# Side-chain substitutions in a minibinder against a Bdellovibrio Aha1-like protein

The target is an Activator of Hsp90 ATPase homologue 1/2-like C-terminal domain-containing protein from Bdellovibrio, possibly represented here by a single domain.

Target sequence: MVTKIEKTISLKAPREDIWRALTKKNELSQWWNEGVILQPDIGGIFQEPWIDSEGQKHLASGRVVYSRENHDIVFTWHEHEWRPEWETECMLKIEDKGEERTVTLQHYGWEHFPDAQRESLQKEFDVVWDIHLKDLKKYIESGPH

The binder is an 81-residue helical miniprotein.

Starting sequence: DDDDEGETAEEIFLRLVRDVIDALERILVDAAFDGEITEDEVLDIIDALKDQFENEDVKAMFEEMKGRVKRIMARVGQKSQ

The site includes a helical stretch of the target on which nonpolar Val127, Val128 and Ile131 lie among charged Lys123, Glu124, Asp130, Lys134 and Asp135. Neighbouring strands supply Trp50 and the acidic Glu48 and Glu79, while Ser29 through Glu34 form another patch. The binder meets this surface with its first and third helices and its C-terminal tail.

All complexes are computer models, and the outcomes drawn from them are predictions, not measurements. Each step is compared with the baseline, the best design up to that point.

## 1. Arg75 to Leu

Changing Arg75 to Leu in the binder's third helix is expected to reduce affinity. The arginine lies against target Trp50, Phe125 and Val128 and forms salt bridges with Glu48 and Glu79. Leucine retains only the Trp50 and Val128 contacts, and binder Arg26 also stops packing against target Asp130. Nonpolar contact alone appears insufficient in this partly acidic pocket, and the starting design remains the baseline.

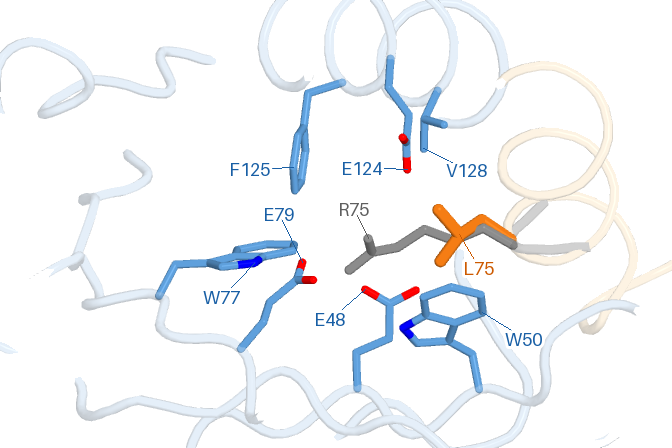
Binder Arg75 to Leu near target Glu48, Trp50, Glu79 and Val128, with the old side chain gray, the new one orange and target residues blue. The close-ups each come from a single predicted structure, whose polar contacts are dashed; the text goes by what most predictions agree on, which may be fewer bonds.

## 2. Arg26 to Glu and Arg75 to Glu

With Arg26 to Glu in the first helix and Arg75 to Glu in the third, the binder is predicted to bind far worse. In the baseline, Arg26 rests on target Val127 and pairs with Asp130. The variant cannot be placed reliably, so its contacts are unknown. Both substitutions put a negative charge where the target is acidic, making repulsion a likely cause, although their effects cannot be separated.

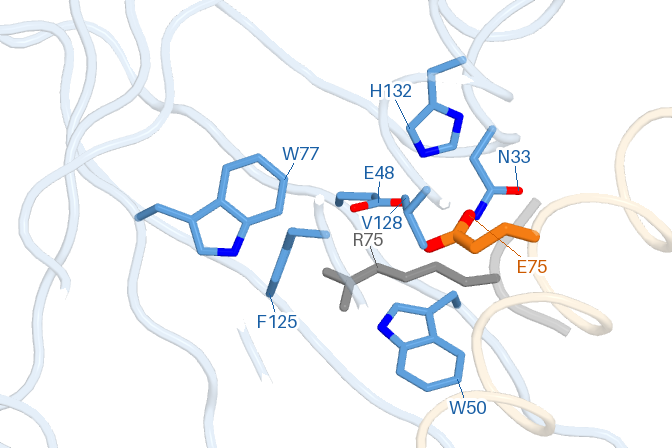
Binder Arg75 to Glu, shown with target Glu48, Trp50, Phe125 and Val128.

## 3. Arg75 to Val

Arg75 to Val is far inferior by the score. Valine touches only target Trp50, giving up the salt bridges, Phe125 and even the Val128 contact that leucine preserves. Reach probably matters here as well as charge, and valine's β-branched side chain is also less suited to a helix.

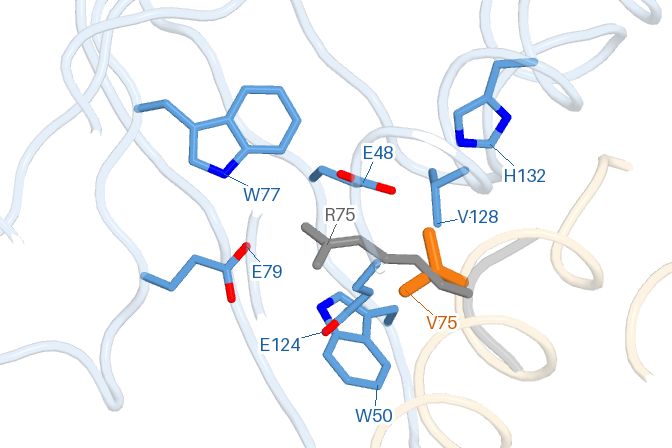
Binder Arg75 to Val among target Glu48, Trp50, Glu79 and Val128.

## 4. Arg75 to Lys and Val76 to His

Together, the adjacent substitutions Arg75 to Lys and Val76 to His are expected to reduce affinity. Lysine keeps target Trp50 and Glu79, adding a salt bridge to Glu124 and a backbone hydrogen bond to Asn33, but loses Glu48, Phe125 and Val128. Histidine keeps target Ile131 and trades Val128 and His132 for a hydrogen bond to Asp135. Binder Val29 and Phe33 also lose contact with target Val127 and Asp135, respectively. The new polar bonds seem not to repay the lost packing, though neither substitution can be blamed alone.

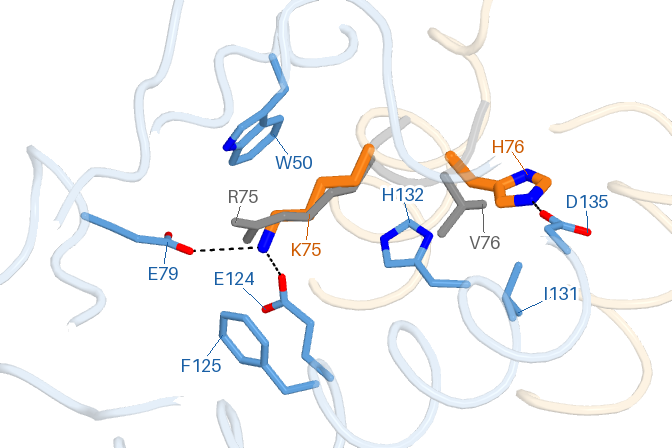
Binder Arg75 to Lys and Val76 to His, with target Trp50, Glu79, Glu124, Ile131 and Asp135.

## 5. Arg68 to Val

Arg68 to Val, in the third helix, leaves predicted binding about the same. The arginine lies against target Lys123, bringing like charges together. Valine removes that pairing but makes no lasting contact of its own, and binder Arg26 loses its packing on target Asp130. Relieved repulsion may be offset by lost contact, and the baseline stands.

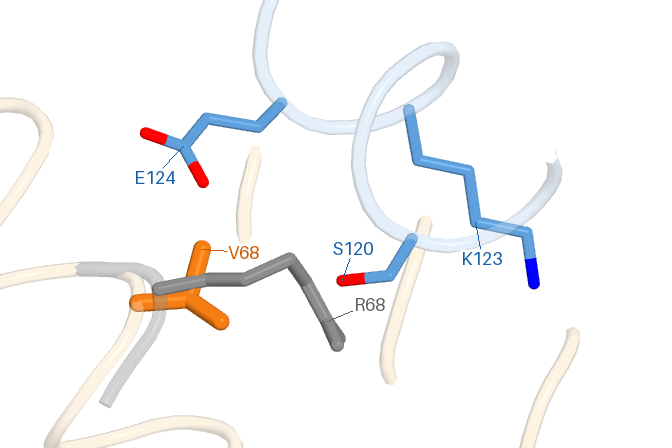
Binder Arg68 to Val beside target Ser120, Lys123 and Glu124.

## 6. Ile72 to Met and Arg75 to Gln

A binder carrying Ile72 to Met and Arg75 to Gln is predicted to bind much worse. Ile72, one helical turn from Arg75, normally sits against target Glu124, Val127 and Val128. The variant yields no dependable binding arrangement. Glutamine cannot form salt bridges and methionine may fit the nonpolar patch differently, so either or both could be responsible.

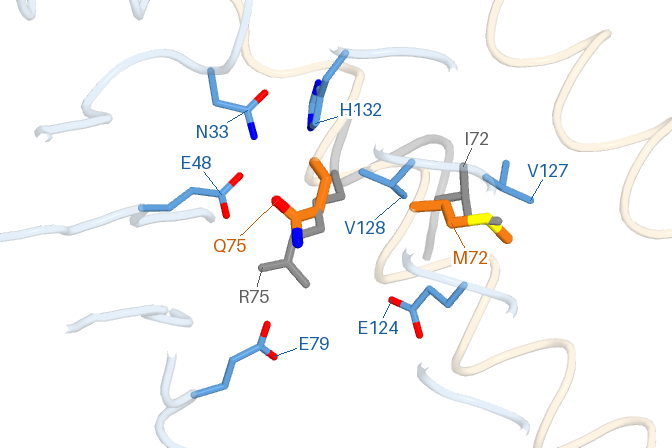
Binder Ile72 to Met and Arg75 to Gln, with target Glu48, Glu79, Glu124, Val127 and Val128.

## 7. Ile72 to Pro

Ile72 to Pro is expected to reduce affinity sharply. The binder's placement is again too uncertain to assign contacts. Proline lacks the backbone amide hydrogen that a helix uses, so it probably distorts the third helix while also removing isoleucine's packing on the target valines.

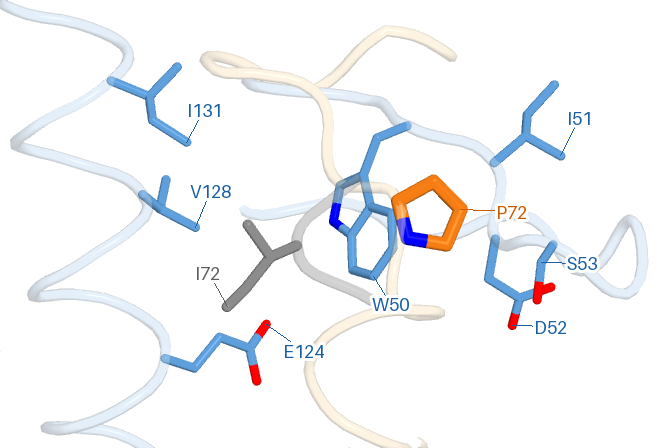
The Ile72 to Pro variant overlaid on the earlier design's pose, with target Trp50, Glu124, Val128 and Ile131.

## 8. Phe33 to Arg

With Phe33 to Arg in the first helix, the design is predicted to bind better. Phenylalanine lies against target Ile131 and Asp135. Arginine keeps the Ile131 contact and forms a salt bridge with Asp135, while binder Lys79 gains a hydrogen bond to the backbone of target Trp32. A flexible chain may suit this partly charged surface better than a rigid ring, and the salt bridge is not necessarily the cause. This variant becomes the baseline.

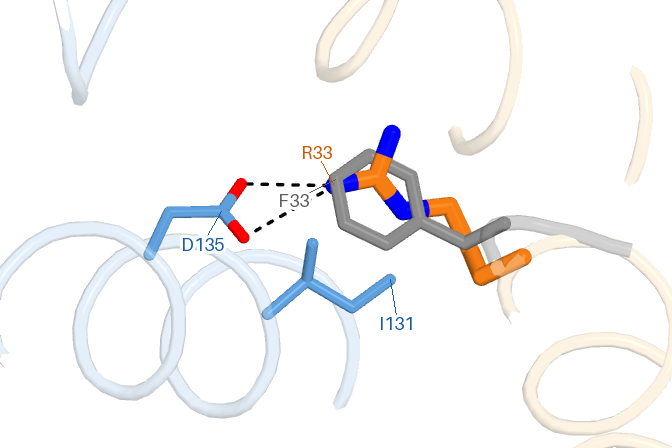
Binder Phe33 to Arg beside target Ile131 and Asp135.

## 9. Glu25 to Ala and Arg68 to Ile

Combining Glu25 to Ala in the first helix with Arg68 to Ile gives a design that is superior by the score. Glu25 only grazes target Val127, and alanine makes no persistent contact. Isoleucine keeps the baseline arginine's packing on target Lys123 and Glu124, adds Ser120 and removes the positive charge beside Lys123. Meanwhile, binder Arg26 comes near the like-charged target Lys134.

Isoleucine may relieve repulsion while preserving the contact that valine loses in step 5, but helix-favoring Ala25 could also contribute. Both substitutions join Arg33 in the baseline.

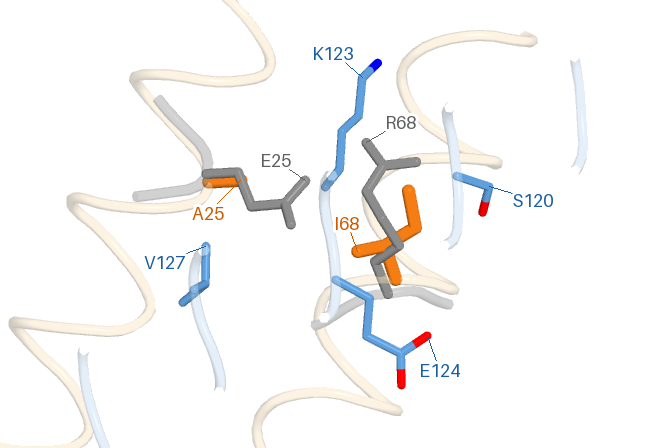
Binder Arg68 to Ile and Glu25 to Ala, with target Ser120, Lys123, Glu124 and Val127.

## 10. Thr38 to Ser and Glu63 to Ser

Predicted affinity is essentially unchanged by Thr38 to Ser in a loop and Glu63 to Ser in the third helix. Neither binder position engages the target steadily before or after, which fits the outcome. Neither substitution is kept.

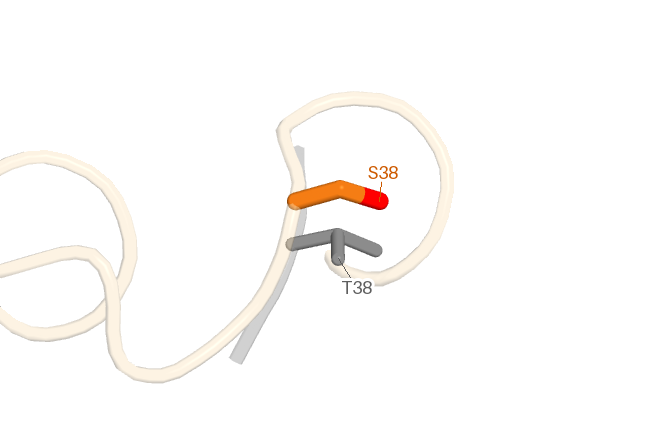
Binder Thr38 to Ser, with no target residue near enough to draw.

## 11. Ser80 to Arg

Ser80 to Arg, in the tail, is comparable to the baseline by the score. Serine rests on target Ser29, shares a backbone hydrogen bond with it and also hydrogen-bonds to Glu34. Arginine merely brushes target Gln30, suggesting that the serine's contacts add little. Ser80 stays.

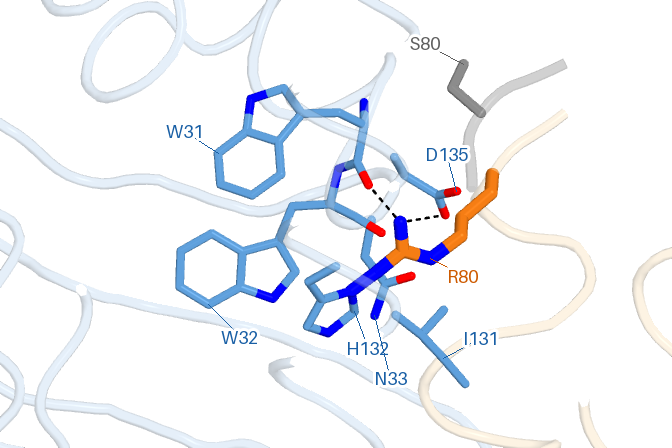
Binder Ser80 to Arg, with the old binder overlaid on the new pose and target Trp31, Trp32, Asn33 and Asp135 shown.

## 12. Asp2 to Lys and Glu10 to Asp

With Asp2 to Lys in the N-terminal loop and Glu10 to Asp in the first helix, the binder is predicted to bind about equally well. Neither the old nor the new residues hold a target contact, which may explain why even a charge reversal is tolerated. The baseline is retained.

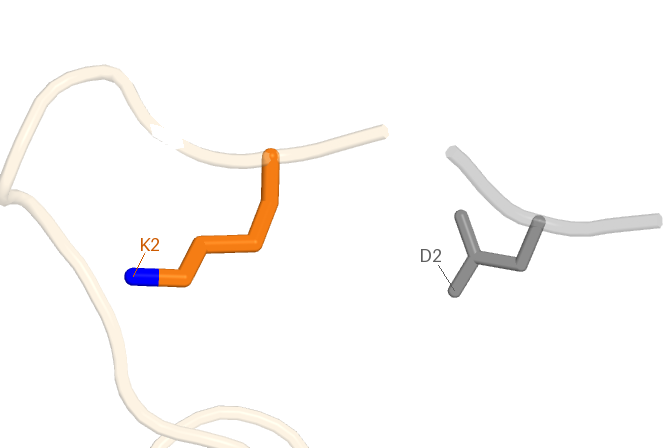
Binder Asp2 to Lys, with the old binder overlaid on the new pose and no target residue within drawing range.

## 13. Asp22 to Asn and Lys79 to Leu

Pairing Asp22 to Asn in the first helix with Lys79 to Leu in the tail is expected to reduce affinity. Asp22 forms a salt bridge with target Lys123, which asparagine scarcely touches. Lys79 lies against target Trp31 and Trp32 and pairs with Asp135, whereas leucine finds no stable partner. Binder Ile68 also loses target Ser120, and binder Gln78 loses its hydrogen bond to the target's Ile51 backbone. Lost charge pairing is a plausible cause, but this step cannot assign it to either position, and both substitutions are dropped.

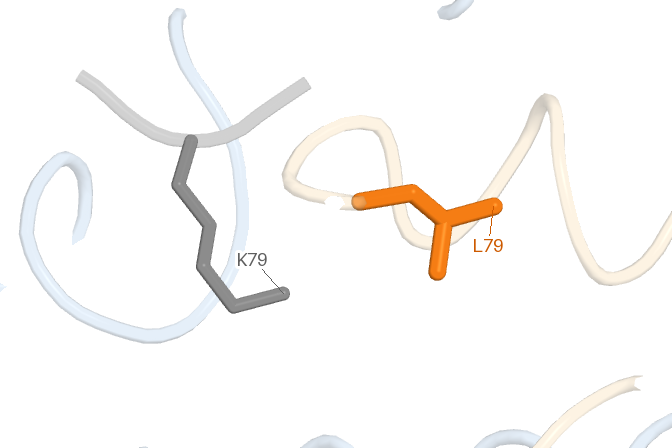
Binder Lys79 to Leu, with the old binder superimposed on the new pose and no target residue close enough to show.

## 14. Lys79 to Glu

Lys79 to Glu alone makes little difference to predicted binding. The contacts with target Trp31, Trp32 and Asp135 disappear, as do the backbone hydrogen bonds from binder Gln78 and Ser80 to target Glu34 and Ser29. Lys79 remains in the baseline but appears dispensable. This points toward Asp22 to Asn as the costlier substitution in step 13, without proving it.

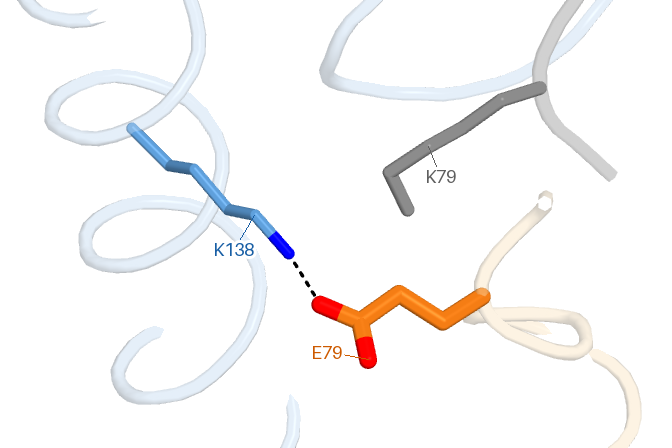
Binder Lys79 to Glu near target Lys138, with the old binder overlaid on the new pose.

## 15. Met73 to Leu and Ser80 to Ala

Met73 to Leu in the third helix, together with Ser80 to Ala, is roughly neutral by the score. Neither residue at position 73 engages the target consistently. Alanine preserves the packing and backbone bond with target Ser29 but lacks the hydrogen bond to Glu34, and binder Ile68 loses target Ser120. These contacts seem minor, and the variant is not adopted.

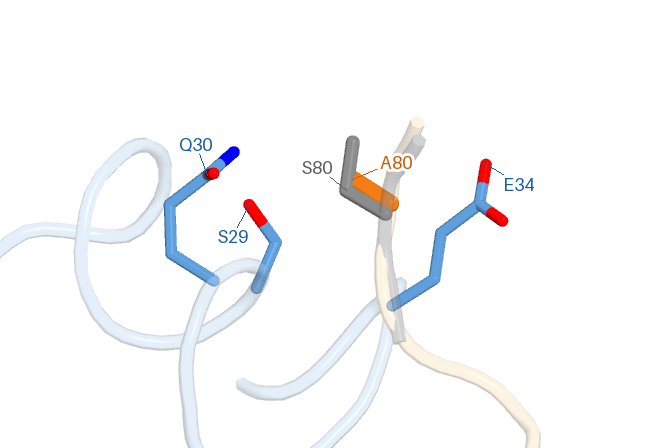
Binder Ser80 to Ala beside target Ser29, Gln30 and Glu34.

## 16. Ile72 to Leu

The Ile72 to Leu variant is predicted to bind far worse. Leucine still meets target Glu124 and Val127 but misses Val128, and binder Ile68 loses target Ser120 and Lys123. Binder Arg26 leaves the vicinity of target Lys134, approaches Lys7 and pairs with Asp126, while binder Asp34 pairs with target Lys134. Because leucine and isoleucine differ only in branching, the result suggests a need for a precise shape that the new salt bridges cannot replace. Ile72 stays.

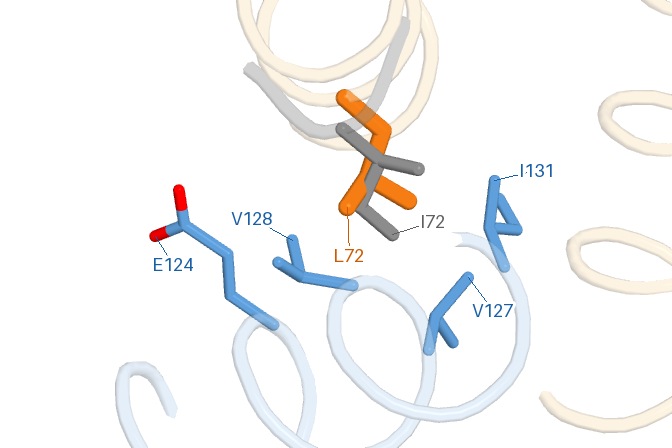
Binder Ile72 to Leu with target Glu124, Val127, Val128 and Ile131.

## 17. Arg33 to Met

Arg33 to Met is expected to leave affinity about level. Methionine exchanges the salt bridge to target Asp135 for packing on Ile131, and binder Ile68 loses target Ser120. Positive charge therefore seems optional here, and the gain in step 8 may owe more to replacing the ring with a flexible chain. Arg33 is retained.

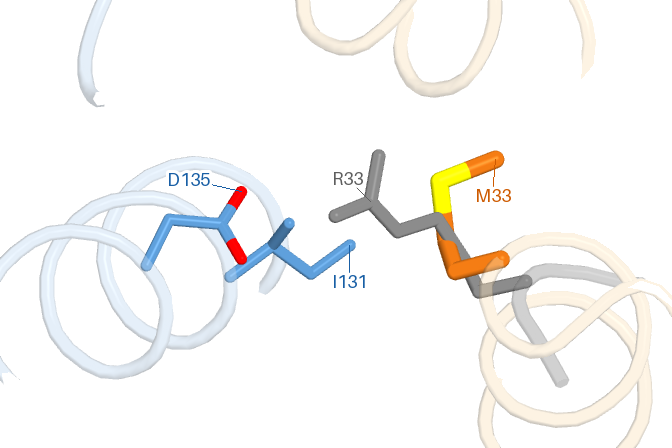
Binder Arg33 to Met beside target Ile131 and Asp135.

## Final design

The best design is the baseline from step 9, carrying Glu25 to Ala, Phe33 to Arg and Arg68 to Ile. It is predicted to bind far better than the starting design, and its interface is modelled with confidence.

Final sequence: DDDDEGETAEEIFLRLVRDVIDALARILVDAARDGEITEDEVLDIIDALKDQFENEDVKAMFEEMKGIVKRIMARVGQKSQ

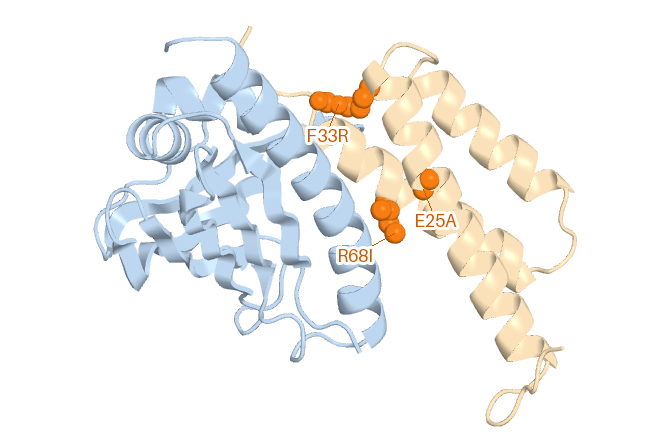
The whole final complex, with the target pale blue, the binder pale orange and side chains that differ from the start as orange spheres.

## What the target favors

The predictions favor an interface built around the binder's third helix. Ile72 fits against target Val127 and Val128, while Arg75 lies along target Trp50, Phe125 and Val128 and, in the final model, pairs with Glu79 and Glu124. Every variant altering either position is predicted to bind worse. Binder Arg71 adds salt bridges and Val76 adds nonpolar packing, while Asp22 and Arg26 complement target Lys123 and Asp130, although none of these is tested alone.

Around this core, the predictions favor a flexible Arg or Met at binder position 33, and Ile68 together with Ala25. Tail positions 79 and 80 can tolerate substitution despite their modelled contacts. The changes to avoid are a shorter, uncharged or acidic residue at position 75, and proline or even the closely related leucine at position 72.